The starting design was a 63-residue minibinder that laid its first helix against a mostly helical patch of its target, an AraC family transcriptional regulator from Bacillales. All structures and effects on binding described here came from computation rather than experiment.

Target sequence: MMAYVFQQNIQDGQSPTLAQTVENVLHYVDEHYMDPDLTVKQLAHMARLSTWRFTPIFQELTGKKPLHYVTDLRINRAKELLLRKNEPLRSIAQEVGYMDEYCFSRRFRQITGMSPYRQGCTTHVVFSRRNLSVRF

Starting binder sequence: GEEEIKLLAELAFIKYKHNQRKANKGSGLTKEQLDAILEKQREAFLKKNMAYLREKAKAQGIQ

Along that helix, the binder's L7 rested on target L18, E10 and L11 on target A19, and I14 on target A19, E23 and L61. Binder K15 formed a salt bridge with target E60 and lay against L61, binder K17 paired with target E23, and binder H18 touched target L26 and Y69. Each trial made one substitution in the parent sequence, meaning the best design up to that point.

Trial 1, K to N at position 17, ranked lower than the starting design. Asparagine is shorter than lysine and uncharged, so it could not preserve the salt bridge to target E23. That loss was the likely cause, although the variant could not be placed reliably on the target.

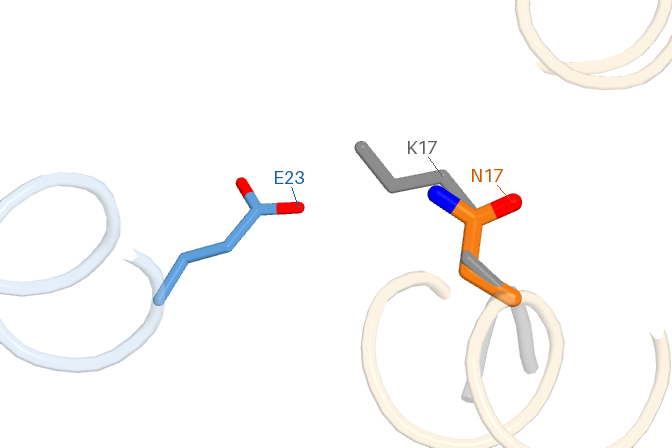
K to N at position 17, overlaid on the earlier pose, with the old side chain in gray, the new one in orange and target E23 in blue. Dashes in these pictures mark polar contacts in a single prediction; the description keeps to bonds found in a majority of the models.

In trial 2, E to W at position 10 was predicted to impair binding. The glutamate had rested against target A19, and with tryptophan the binding mode became uncertain. The large indole ring may have been hard to accommodate there.

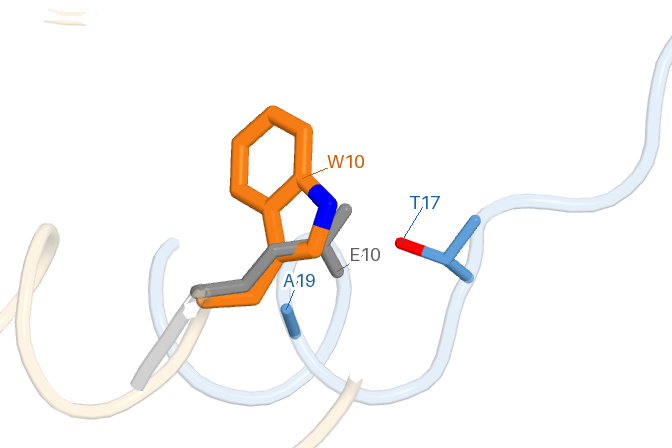
E to W at position 10, overlaid on the earlier pose, near target T17 and A19.

Trial 3 changed L to Y at position 7 and ranked lower. Leucine had made a nonpolar contact with target L18, whereas the variant had no dependable pose. A larger, flatter side chain with a polar tip perhaps fitted that spot less well.

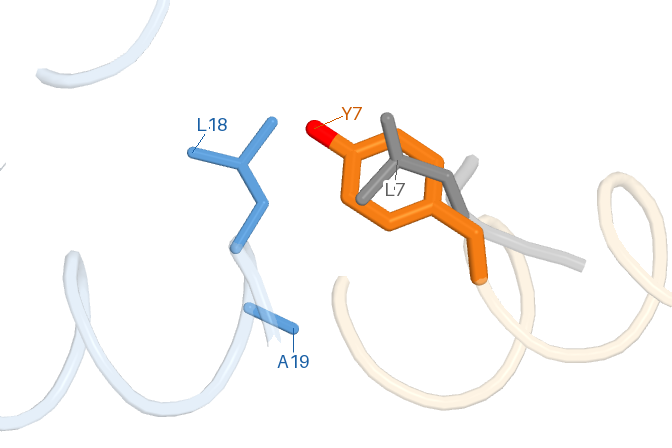
L to Y at position 7, beside target L18 and A19.

K to H at position 15, in trial 4, ranked below the parent sequence. Lysine had offered both a charge to target E60 and a hydrocarbon stem to target L61. Histidine, shorter and mostly neutral, probably could not do both jobs, and the modelled complex was uncertain.

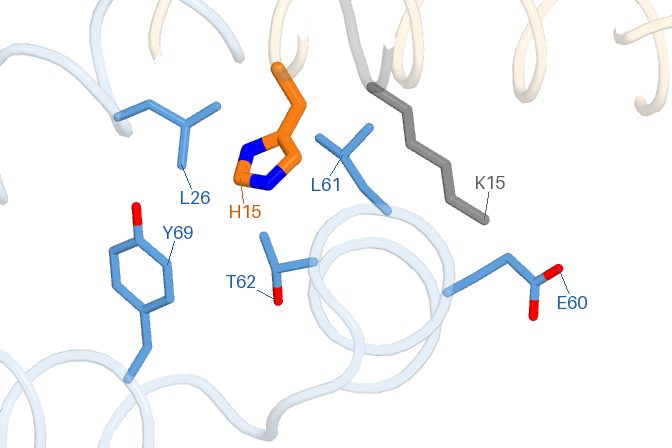
K to H at position 15, with target L26, E60, L61, T62 and Y69.

Trial 5, L to I at position 11, was predicted to impair binding. Leucine had sat against target A19, and its isomer gave no reliable placement. Because the two are alike in size and hydrophobicity, the result suggested that shape mattered, isoleucine branching closer to the backbone.

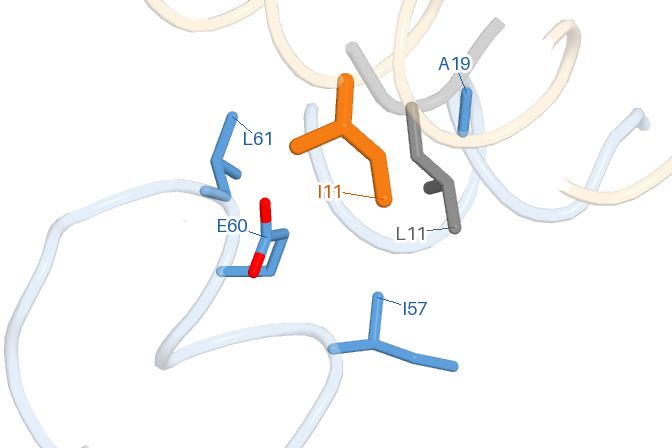
L to I at position 11, with target A19, I57, E60 and L61.

With I to K at position 14, trial 6 ranked lower. Isoleucine had nestled among target A19, E23 and L61, while the variant's position was left in doubt. Even with an acidic residue nearby, putting a charge into this partly nonpolar site was probably costly.

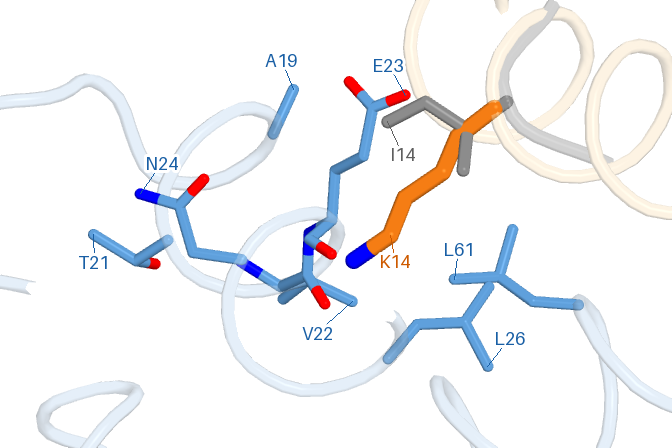
I to K at position 14, overlaid on the earlier pose, among target residues including A19, E23 and L61.

The substitution in trial 7, L to G at position 11, ranked lower as well. It removed the side chain that had met target A19, and no trustworthy pose remained. Glycine also tends to destabilize helices, which may have added to the cost. The starting design was still the parent sequence.

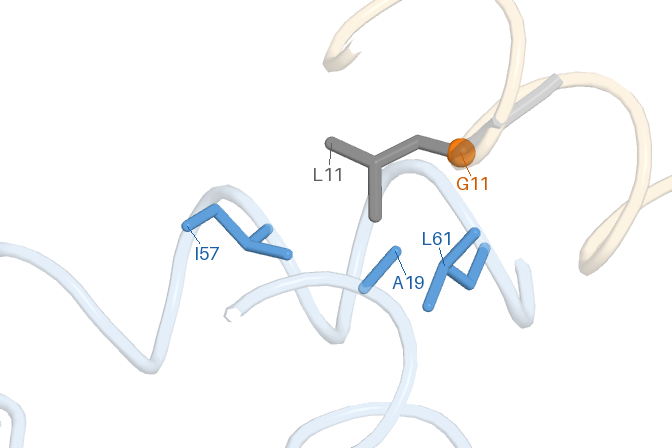
L to G at position 11, overlaid on the earlier pose, near target A19, I57 and L61.

In trial 8, I to V at position 14 was predicted to improve binding. Valine touched the same target residues as isoleucine, A19, E23 and L61, so the contacts alone did not explain the gain. Being one carbon smaller, it may have fitted the site more easily. V14 was carried forward in the parent sequence.

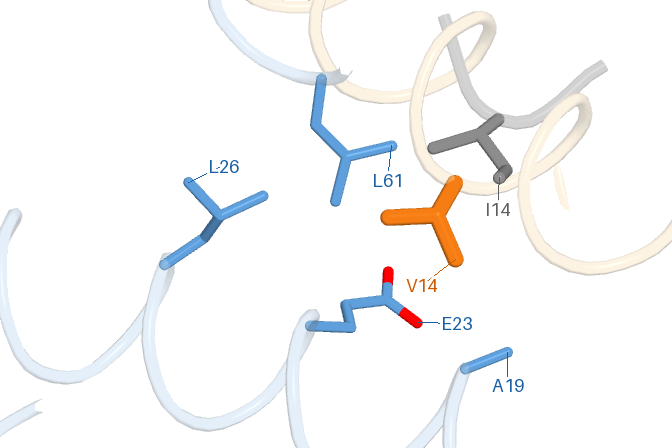
I to V at position 14, with target A19, E23, L26 and L61.

Trial 9, K to S at position 15, ranked far lower than the new parent sequence. Small, neutral serine presumably replaced neither the salt bridge to target E60 nor the contact with target L61, and the binder could not be positioned with confidence.

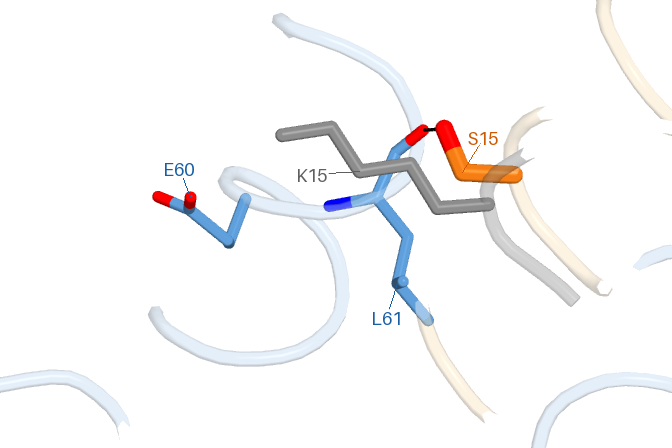
K to S at position 15, beside target E60 and L61.

Changing K to L at position 15 in trial 10 was predicted to impair binding severely. Leucine could in principle have supplied nonpolar surface for target L61, but it had no charge for target E60. The variant lacked a reliable pose, suggesting that hydrophobicity was not enough here.

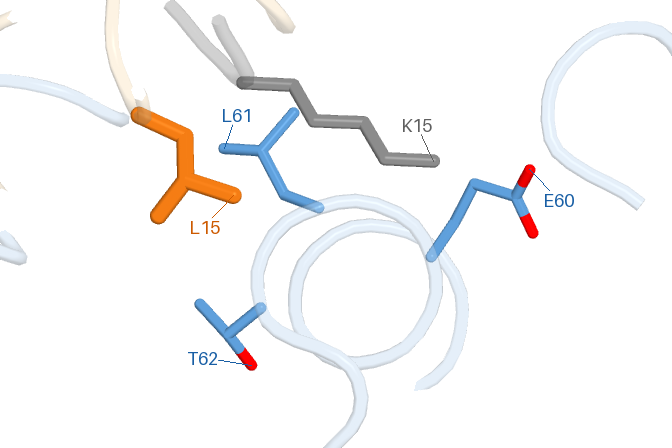
K to L at position 15, beside target E60, L61 and T62.

Trial 11 changed E to Q at position 4 and ranked about level with the parent sequence. Near the start of the first helix, the glutamate had only grazed target Q7 and I10, and glutamine made no lasting contact. The pose shifted, but this peripheral charge seemed to matter little, and E4 was retained.

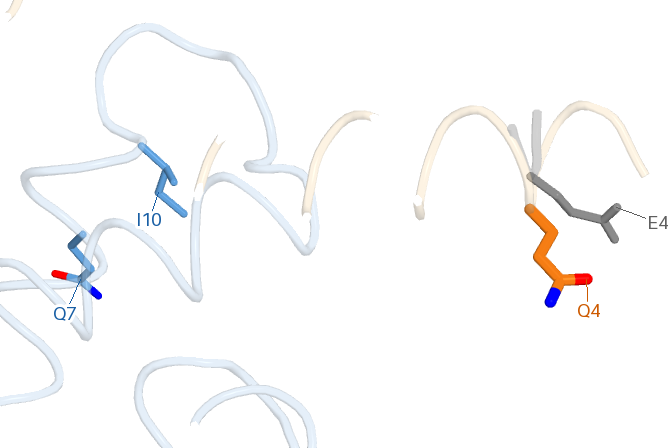
E to Q at position 4, near target Q7 and I10.

K to Y at position 31, in trial 12, ranked far higher. From the binder's second helix, lysine had just brushed target H27, whereas tyrosine settled against it, plausibly because an aromatic ring offers histidine a broader surface. The pose also shifted, and binder D35 and E39 came close to target E23. Any repulsion among these acidic groups was apparently outweighed. Y31 joined V14 in the parent sequence.

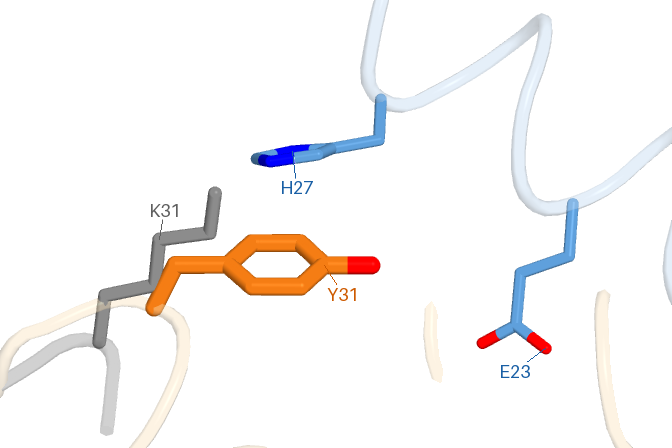
K to Y at position 31, with the old binder overlaid on the new pose, near target E23 and H27.

Trial 13, A to E at position 57, was predicted to impair binding and was not kept. Neither residue at this second-helix position held a steady contact with the target, so the interface offered no explanation.

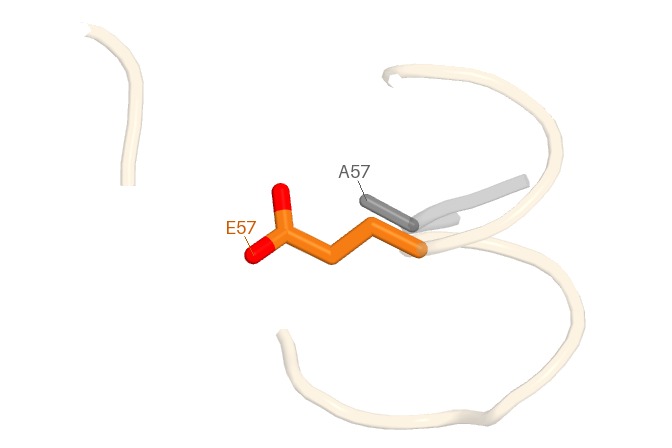
A to E at position 57, with no target residue close enough to be drawn.

In trial 14, V to I at position 14 ranked far lower. Restoring the original residue left the same target neighbors, A19, E23 and L61. Valine was thus favored both with and without binder Y31, consistent with limited room at the site, although the contacts did not distinguish the two.

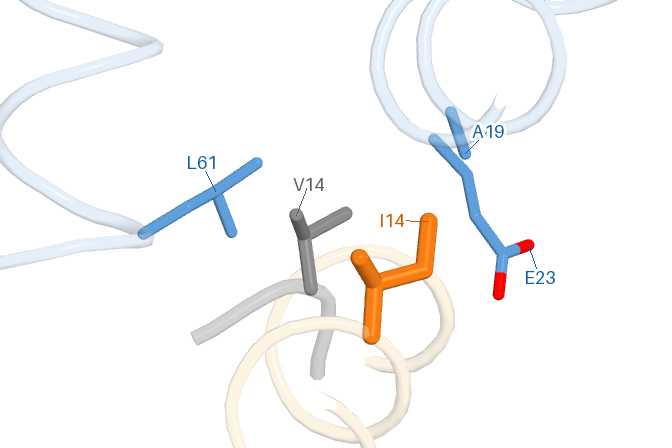
V to I at position 14, with target A19, E23 and L61.

Trial 15 changed K to V at position 15 and ranked far below the parent sequence. Valine lacks the charge that had engaged target E60 and has less reach toward target L61. Those differences probably explained why no convincing complex emerged.

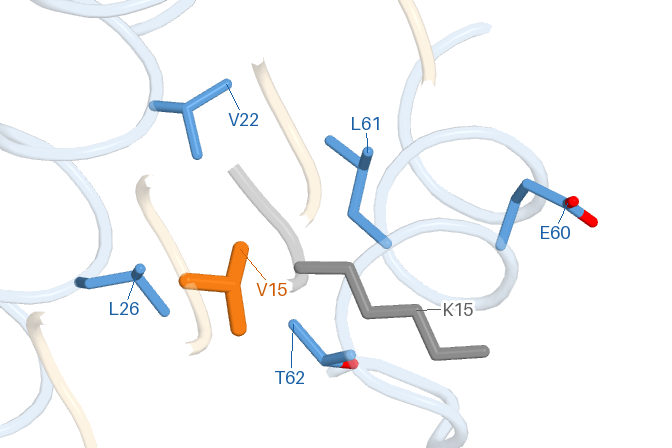
K to V at position 15, with target V22, L26, E60, L61 and T62.

V to E at position 14, in trial 16, was predicted to impair binding greatly. Valine had fitted against target A19, E23 and L61, while the variant's placement was uncertain. In the same pose, glutamate would have faced nonpolar residues and the like charge of target E23, both likely drawbacks.

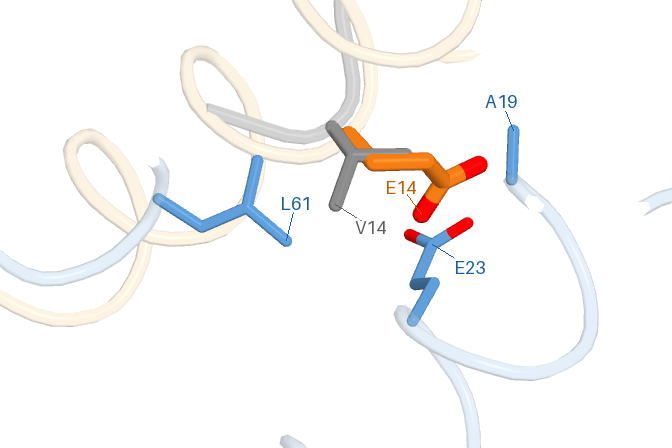
V to E at position 14, overlaid on the earlier pose, with target A19, E23 and L61.

Trial 17, A to S at position 9, left predicted binding essentially unchanged. Although this position lay on the first helix, neither side chain engaged the target consistently, which probably made the small change tolerable. The parent sequence kept A9.

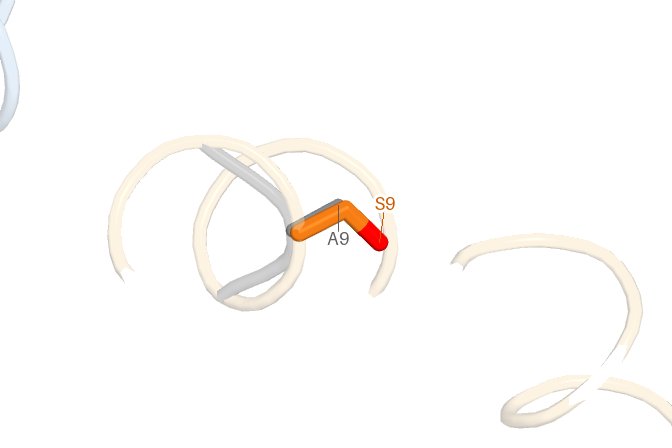
A to S at position 9, with no target residue close enough to be drawn.

With R to H at position 21, trial 18 ranked far lower. In the parent sequence, this first-helix arginine formed a salt bridge with target E23, whereas histidine made no persistent contact. Binder H18 gained a hydrogen bond to target Y69, but that apparently did not make up for the lost charge pair.

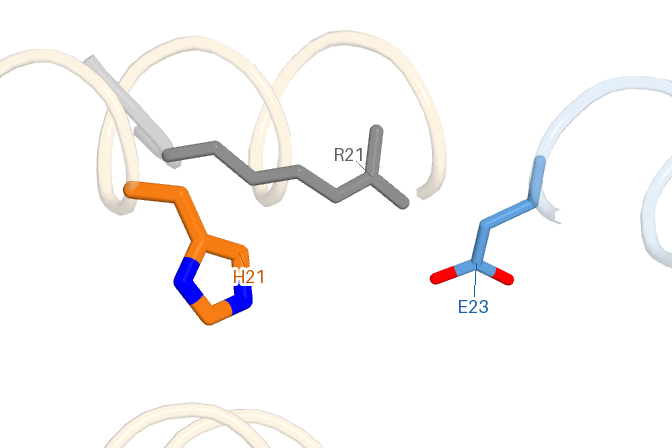
R to H at position 21, beside target E23.

In trial 19, K to N at position 15 was predicted to impair binding sharply. Lysine had linked the binder to target E60 and L61, and asparagine yielded no dependable pose. A short, neutral amide seemed a poor stand-in for a long, positively charged side chain.

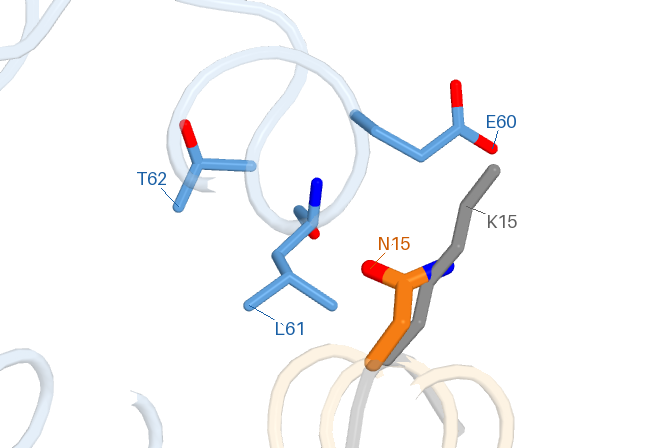
K to N at position 15, overlaid on the earlier pose, beside target E60, L61 and T62.

The best design overall came from trial 12 and carried two substitutions, I to V at position 14 and K to Y at position 31. It ranked far higher than the starting design, and its interface was predicted with confidence.

Final binder sequence: GEEEIKLLAELAFVKYKHNQRKANKGSGLTYEQLDAILEKQREAFLKKNMAYLREKAKAQGIQ

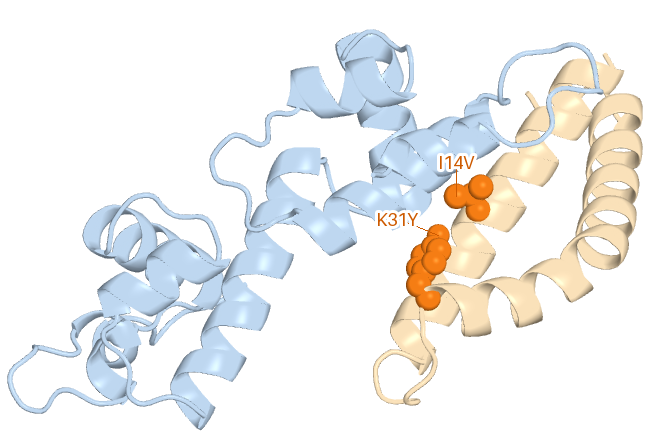
The whole final complex, with the target in pale blue, the binder in pale orange and the side chains that differ from the start as orange spheres.

For this target, the predictions favored a helix with closely fitted nonpolar side chains: leucines at binder positions 7 and 11 against target L18 and A19, and a compact valine at position 14 among target A19, E23 and L61. They also favored long, positively charged side chains alongside, with binder K15 reaching target E60, and binder K17 and R21 sharing target E23. On the second helix, tyrosine at position 31 was much preferred to lysine against target H27. Binder H18 lay against target T62 and Y69, and binder D35 and E39 remained near the like-charged target E23, but none of those three binder positions was varied.

The changes to avoid, by these predictions, were shorter or uncharged replacements for binder K15, K17 and R21, a charge or extra bulk at position 14, large aromatic rings at positions 7 and 10, isoleucine or glycine at position 11 and, for reasons the contacts did not reveal, glutamate at position 57.